# Designing a minibinder for a cyanobacterial ferredoxin

The target is a soluble [2Fe-2S] ferredoxin from Cyanobacteriota.

Target sequence: MATMTMTPPKNAVKTHNVTLVFPDGNKKVLNVKEGEYISDVAITQGIKLPSSCNAGVCVTCTGKLVEGSIIHDHTFLQPKEEEAGFLLTCRTFVTSDCVILTNQEDALLDM

Starting binder sequence: SARERLIEKFYITAERIRKVREAIIELLLEGLKKNSKLTEKEREARLRQMFKALRRYQRRLLRIYRKIVQ

All structures and binding outcomes here are computed predictions, not measurements.

## Round 1

The binder takes three mutations: lysine 9 to glycine in helix 1, and tyrosine 57 to leucine and arginine 60 to tryptophan in helix 2. Predicted affinity is lower, so the starting sequence remains the working design. Neither version can be placed reliably on the target, which leaves no contacts to compare.

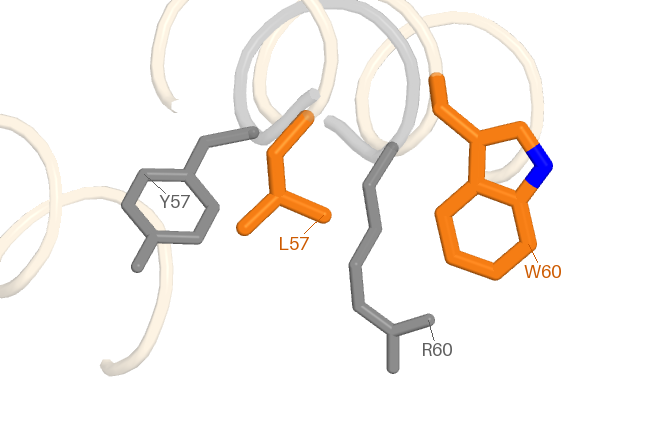
Tyrosine 57 to leucine and arginine 60 to tryptophan, with the old binder overlaid on the new pose (old side chains gray, new ones orange; target residues, otherwise blue, are too distant to appear). The close-ups each come from a single predicted structure, whose polar contacts are dashed; only those that persist from model to model count as bonds in the text.

## Round 2

Helix 1 receives valine 20 to isoleucine and isoleucine 25 to alanine, and the connecting loop leucine 32 to lysine. The variant is predicted to bind worse and is dropped. Its position on the target is also uncertain, so contacts offer no explanation.

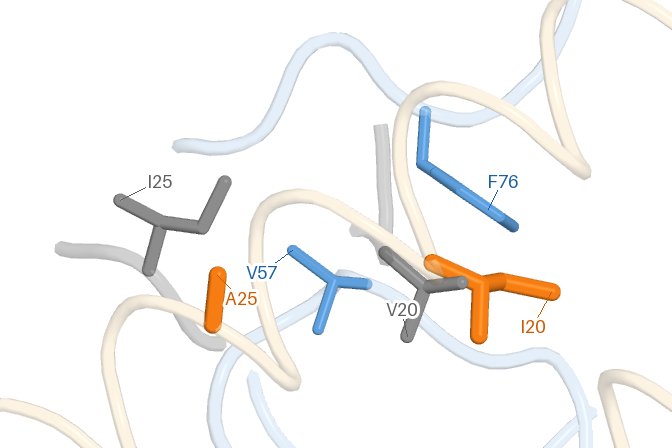
Valine 20 to isoleucine and isoleucine 25 to alanine, with target Val57 and Phe76.

## Round 3

The mutations are glutamate 4 to alanine in helix 1, lysine 34 to proline in the loop and tyrosine 57 to phenylalanine in helix 2. Predicted affinity is higher, and this becomes the working design.

The binder now adopts a well-defined pose, with its Phe57 against target Val59 and Phe76. Removing the tyrosine hydroxyl plausibly lets the ring sit on this hydrophobic patch without burying a polar group. Binder Ala4 and Pro34 make no lasting target contact, though they could contribute through the fold.

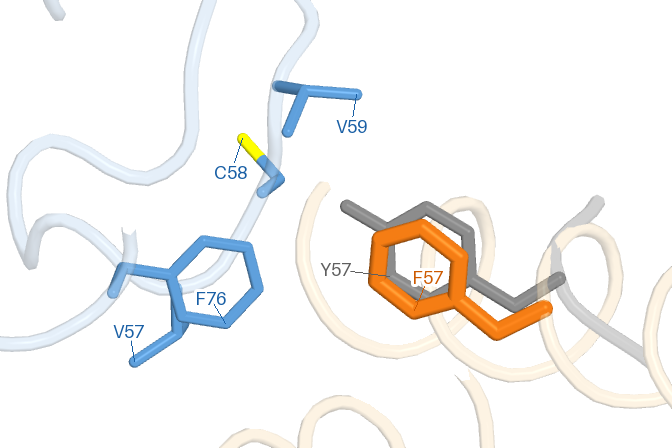
Tyrosine 57 to phenylalanine, with target Val57, Cys58, Val59 and Phe76.

## Round 4

Glutamate 15 to leucine in helix 1 accompanies two loop mutations, leucine 32 to arginine and asparagine 35 to arginine. The result is predicted to bind better, and all three are kept.

Binder Leu15 grazes target Gln78, whereas Glu15 had no consistent partner, and both loop positions stay off the interface. Elsewhere, binder Lys9 gains a hydrogen bond to the backbone of target Asp110. Each mutation makes the binder more positive, which may suit a site bearing several acidic residues.

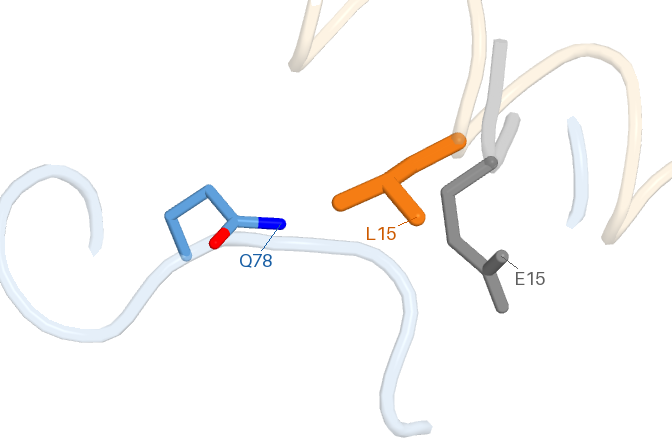
Glutamate 15 to leucine, with target Gln78.

## Round 5

This round combines leucine 15 to glycine in helix 1 with methionine 50 to glutamate and phenylalanine 57 to leucine in helix 2. Predicted affinity is much lower, and the working design stands.

The variant has no reliable pose. Previously, binder Met50 rested on target Val57, and binder Phe57 on target Val59 and Phe76. A charge and a smaller side chain probably suit that nonpolar surface poorly, while glycine may loosen helix 1.

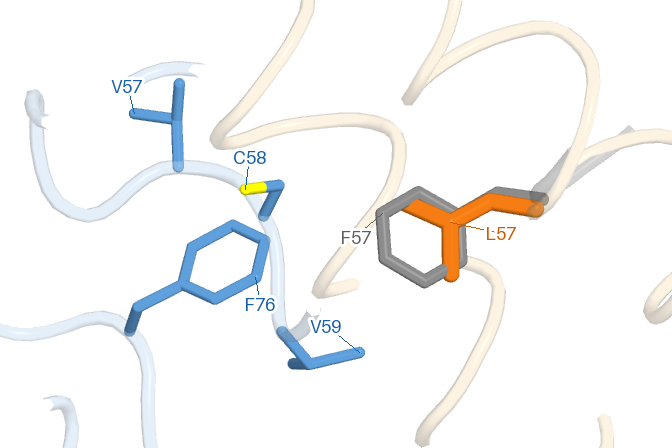
Phenylalanine 57 to leucine, overlaid on the earlier pose, with target Val57, Cys58, Val59 and Phe76.

## Round 6

Arginine 5 to lysine and isoleucine 12 to glutamine alter helix 1, and arginine 46 to alanine alters helix 2. The binder is predicted to bind far worse, so none is kept.

In the working design, Arg5 hydrogen-bonds to the backbone of target Asp110, Ile12 lies against target Gln78, and Arg46 just reaches target Cys53 and Ala55. The variant cannot be positioned with confidence. Disturbing two helix 1 contacts at once may be responsible, but the effects cannot be separated.

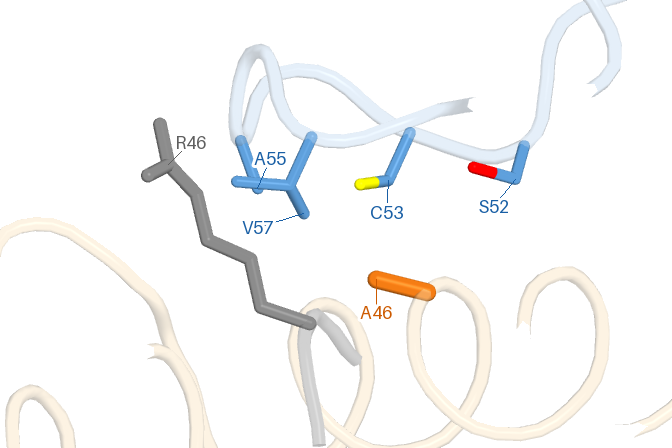
Arginine 46 to alanine, with target Ser52, Cys53, Ala55 and Val57.

## Round 7

Both mutations fall in helix 1: arginine 16 to glutamate and valine 20 to alanine. Predicted affinity is far lower, and the pair is rejected.

Binder Arg16 had leaned on target Phe76 and formed a salt bridge with target Glu81, which a glutamate would be expected to repel. Binder Val20 had covered target Val57 and Phe76, where alanine offers less hydrophobic surface. Either change could explain why a defined pose disappears.

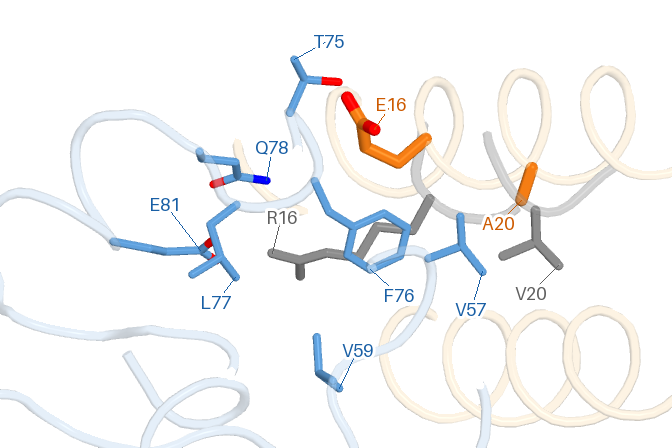
Arginine 16 to glutamate and valine 20 to alanine, with target residues including Val57, Phe76 and Glu81.

## Round 8

Helix 1 takes lysine 9 to glutamate, isoleucine 12 to valine and lysine 19 to glutamate. This variant is predicted to bind much worse and is set aside.

Binder Lys9 and Lys19 had donated hydrogen bonds to the target backbone at Asp110 and Thr75, respectively, which a carboxylate cannot do. The charge reversals may also repel the target's acidic groups, and valine has less reach toward target Gln78. With no dependable pose for the variant, these remain inferences.

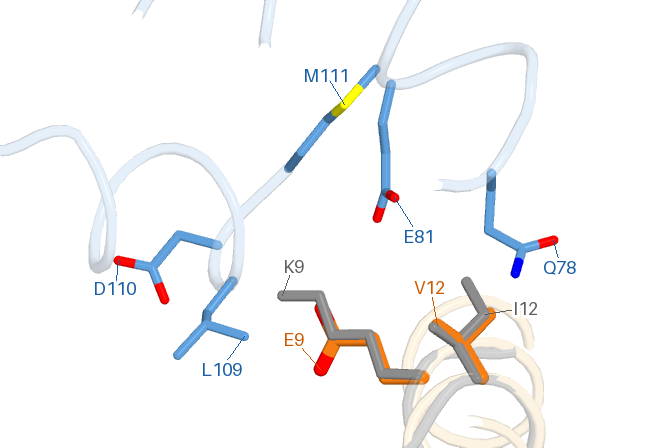
Lysine 9 to glutamate and isoleucine 12 to valine, overlaid on the earlier pose, with target residues including Gln78, Glu81 and Asp110.

## Round 9

Valine 20 to alanine in helix 1 joins phenylalanine 57 to tyrosine and arginine 59 to lysine in helix 2. Predicted affinity is much lower, leaving the working design unchanged.

The pose again becomes uncertain. Binder Arg59 had no regular target contact, so suspicion falls on positions 20 and 57, which both met target Phe76. Restoring the hydroxyl may reverse the gain of round 3, although the smaller Ala20 could matter as much.

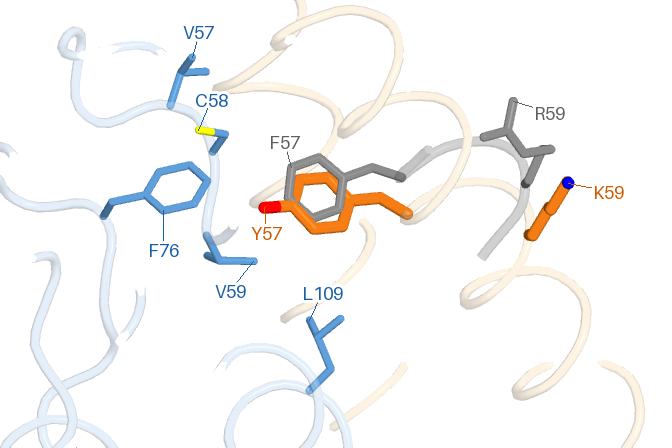
Phenylalanine 57 to tyrosine and arginine 59 to lysine, with target residues including Val59, Phe76 and Leu109.

## Round 10

Helix 2 receives glutamine 49 to histidine and arginine 56 to lysine. The binder is predicted to bind better, and both enter the working design.

Like the glutamine, binder His49 hydrogen-bonds to target Ser52 and sits against Ser52 and Cys53. Binder Lys56 preserves the salt bridge with target Glu105. The new side chains may fit more comfortably, but their unchanged partners do not explain the gain.

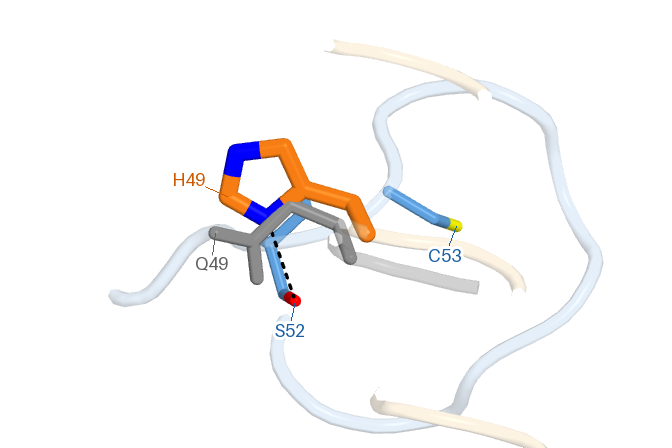
Glutamine 49 to histidine, with target Ser52 and Cys53.

## Round 11

The mutations are isoleucine 12 to histidine and alanine 23 to tyrosine in helix 1, plus lysine 56 to leucine in helix 2. Predicted affinity is far lower, and all are discarded.

No trustworthy pose remains. Binder Ala23 had fitted against target Val57, where tyrosine may be too bulky. Leucine cannot retain the salt bridge to target Glu105, and histidine changes the shape and polarity of the side chain that met target Gln78.

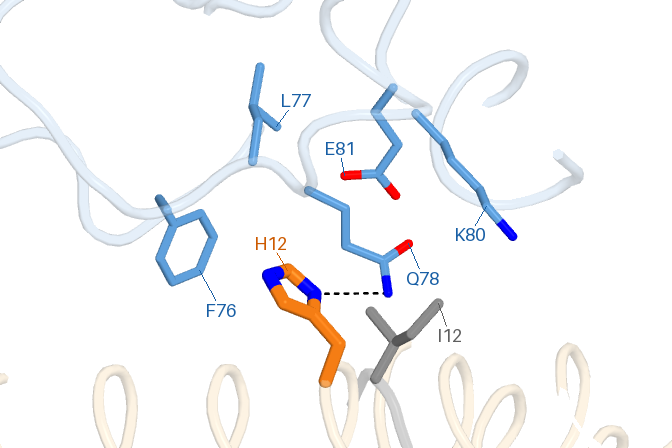
Isoleucine 12 to histidine, with target residues including Gln78, Lys80 and Glu81.

## Round 12

Three mutations go into helix 1: arginine 5 to lysine, leucine 15 to glutamate and valine 20 to methionine. The variant is predicted to bind far worse and is not kept.

Binder Lys5, like the arginine, only brushes the target's C-terminus, and Glu15 loses the faint contact with target Gln78. Binder Met20 reaches target Cys58 as well as Val57 and Phe76. However, binder His49 loses its hydrogen bond to target Ser52, and binder Phe57 leaves target Phe76. The longer methionine may be crowding helix 2 out of place.

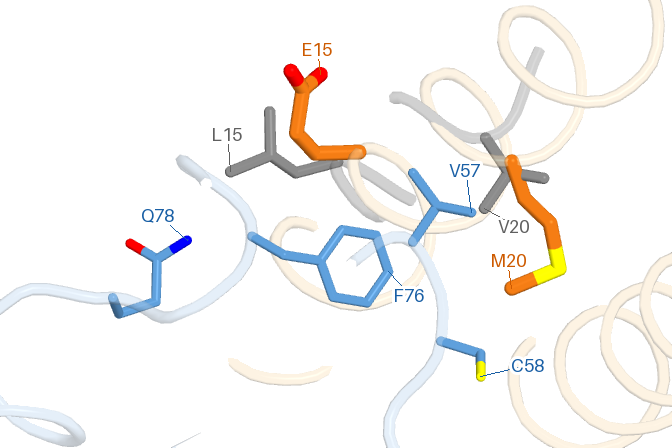
Valine 20 to methionine and leucine 15 to glutamate, with target Val57, Cys58, Phe76 and Gln78.

## Round 13

Arginine 35 to lysine in the loop comes with lysine 56 to arginine and phenylalanine 57 to leucine in helix 2. Predicted affinity is much lower, so the working design holds.

Binder Phe57 had spanned target Cys58, Val59 and Phe76, beside the salt bridge from binder Lys56 to target Glu105. The variant has no clear placement. Since the other two mutations conserve charge, loss of the aromatic ring is a likely cause, though it is not tested alone.

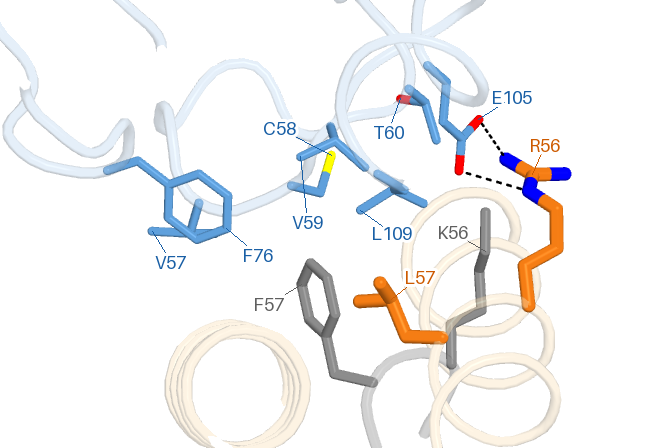
Phenylalanine 57 to leucine and lysine 56 to arginine, with target residues including Val59, Phe76 and Glu105.

## Round 14

This round tries leucine 15 to aspartate in helix 1, arginine 35 to asparagine in the loop and lysine 56 to arginine in helix 2. The combination is predicted to bind worse and is dropped.

Binder Arg56 keeps the salt bridge with target Glu105 and adds a hydrogen bond to target Thr60. Binder Asp15 still skims target Gln78, and position 35 stays off the interface. These contacts do not account for the decline, which may reflect the binder's reduced positive charge.

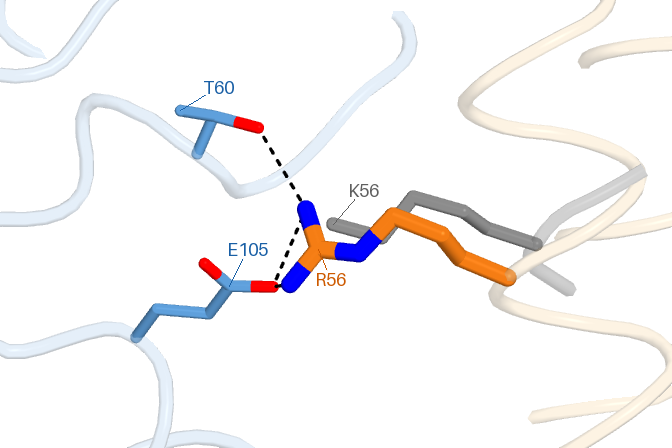
Lysine 56 to arginine, with target Thr60 and Glu105.

## Round 15

Helix 1 takes glutamate 8 to alanine and lysine 19 to threonine, and helix 2 histidine 49 to leucine. Predicted affinity is far lower, and nothing is carried forward.

Each mutation removes a polar link to the target: the salt bridge to Lys80, the hydrogen bond to the Thr75 backbone and the hydrogen bond to Ser52, respectively. Binder Thr19 and Leu49 retain their packing, but binder Val20 slips off target Val57. The polar links may therefore help hold the hydrophobic contacts in register.

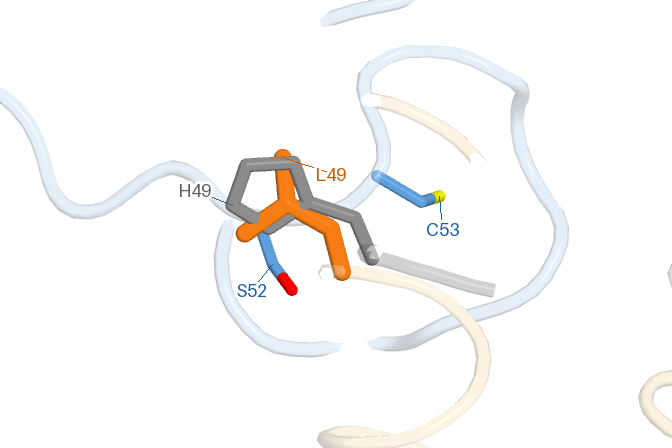
Histidine 49 to leucine, with target Ser52 and Cys53.

## Round 16

Isoleucine 25 to alanine in helix 1 and arginine 35 to glutamate in the loop accompany histidine 49 to leucine in helix 2. The variant is predicted to bind much worse and is rejected.

Binder Leu49 lies against target Ser51, Ser52 and Cys53, while binder Met50 and Ala53 gain contacts with target Cys53 and Cys58, respectively. The added packing may not make up for the lost hydrogen bond to target Ser52. Binder positions 25 and 35 stay clear of the target, but could act through fold stability or charge.

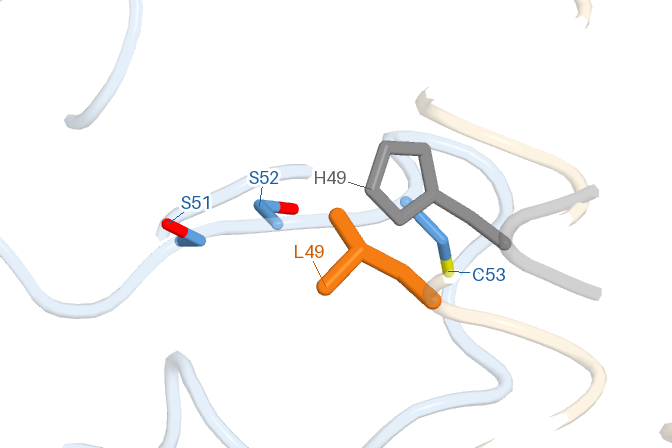
Histidine 49 to leucine, with target Ser51, Ser52 and Cys53.

## Round 17

The mutations are arginine 35 to tryptophan in the loop, and methionine 50 to tyrosine and arginine 60 to phenylalanine in helix 2. Predicted affinity is much lower, and the working design is retained.

The variant lacks a credible pose. A rigid tyrosine may not fit where the binder's flexible Met50 met target Val57. Binder Arg60 had both rested on target Leu109 and hydrogen-bonded to its backbone, and phenylalanine could supply only the packing.

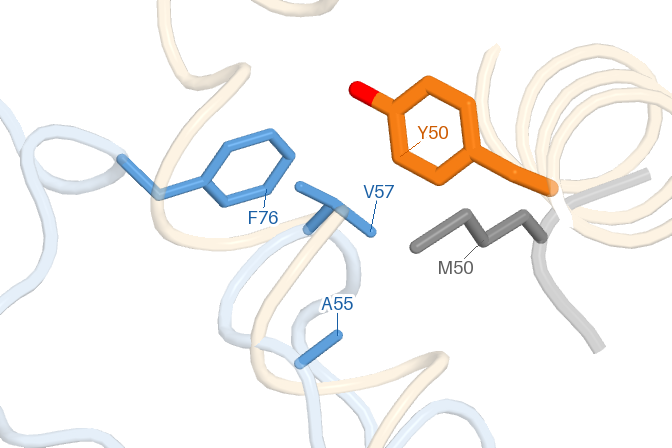
Methionine 50 to tyrosine, overlaid on the earlier pose, with target Ala55, Val57 and Phe76.

## Round 18

Helix 2 takes alanine 45 to arginine and isoleucine 64 to leucine. Predicted affinity is higher, and both join the working design.

Where binder Ala45 had no stable contact, Arg45 reaches the backbone of target Ser52 and Cys53 and hydrogen-bonds to it. Exposed carbonyls in a loop are natural partners for arginine. This probably explains the gain, since binder position 64 stays off the interface, though the two mutations are not tested separately.

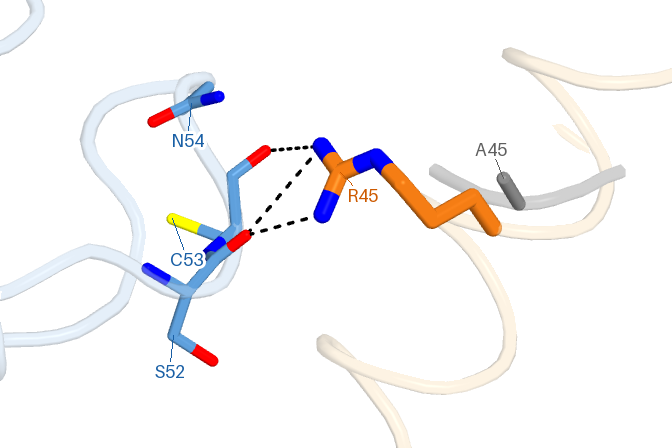
Alanine 45 to arginine, with target Ser52, Cys53 and Asn54.

## Round 19

Valine 20 to threonine in helix 1 is paired with arginine 35 to histidine in the loop. The binder is predicted to bind worse, so neither is kept.

Binder Thr20 trades valine's packing against target Val57 and Phe76 for a hydrogen bond to the Val57 backbone, probably a poor exchange on a hydrophobic patch. Binder His35 remains away from the target but carries less charge than arginine. Elsewhere, binder Lys9 settles against target Asp110, and binder Arg46 approaches target Arg91, a possible source of repulsion.

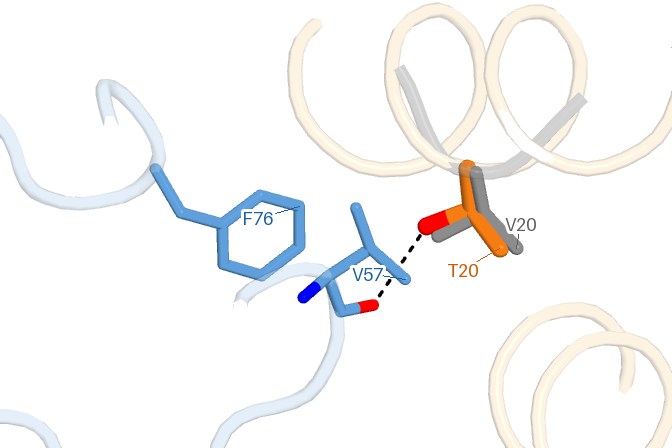
Valine 20 to threonine, with target Val57 and Phe76.

## The final design

The best design comes from round 18 and carries the mutations of rounds 3, 4, 10 and 18. It is predicted to bind far better than the starting sequence, with a confidently modelled interface.

Final binder sequence: SARARLIEKFYITALRIRKVREAIIELLLEGRKPRSKLTEKERERRLRHMFKALRKFQRRLLRLYRKIVQ

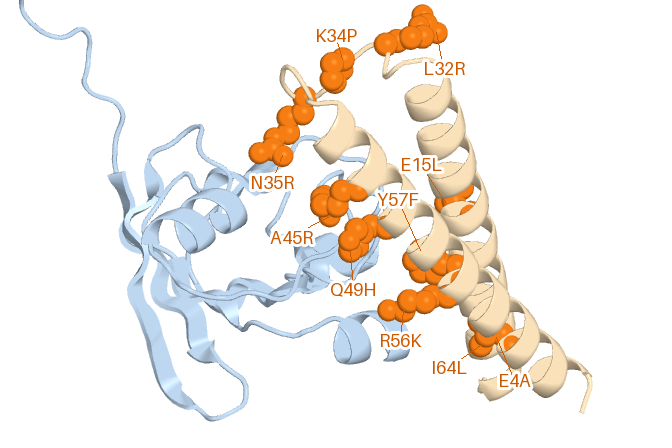
The final complex, with the target pale blue, the binder pale orange and side chains that differ from the start as orange spheres.

## What this target wants from a binder

The predictions favor a closely fitted hydrophobic center over target Val57, Val59 and Phe76. The binder supplies it with an aromatic Phe57, a compact Val20, a small Ala23 and a flexible Met50.

Around that center, they favor complementary charges and hydrogen-bond donors. On binder helix 1, Glu8 pairs with target Lys80 and Arg16 with target Glu81, while Ile12 rests on target Gln78. Binder Arg5 bonds to the target backbone at Asp110 and Met111, and binder Lys19 does so at Thr75. On binder helix 2, Arg45 and His49 hydrogen-bond to the target loop around Ser52, Lys56 pairs with target Glu105, and Arg60 holds the backbone of target Leu109.

Because mutations always come in groups, repeated patterns are the best guide to what to avoid. The predictions disfavor binders with leucine or tyrosine at 57, a smaller, larger or polar replacement for Val20, a substitute for Ile12, or leucine at 49. They also disfavor variants that add acidic residues and so reduce the binder's positive charge.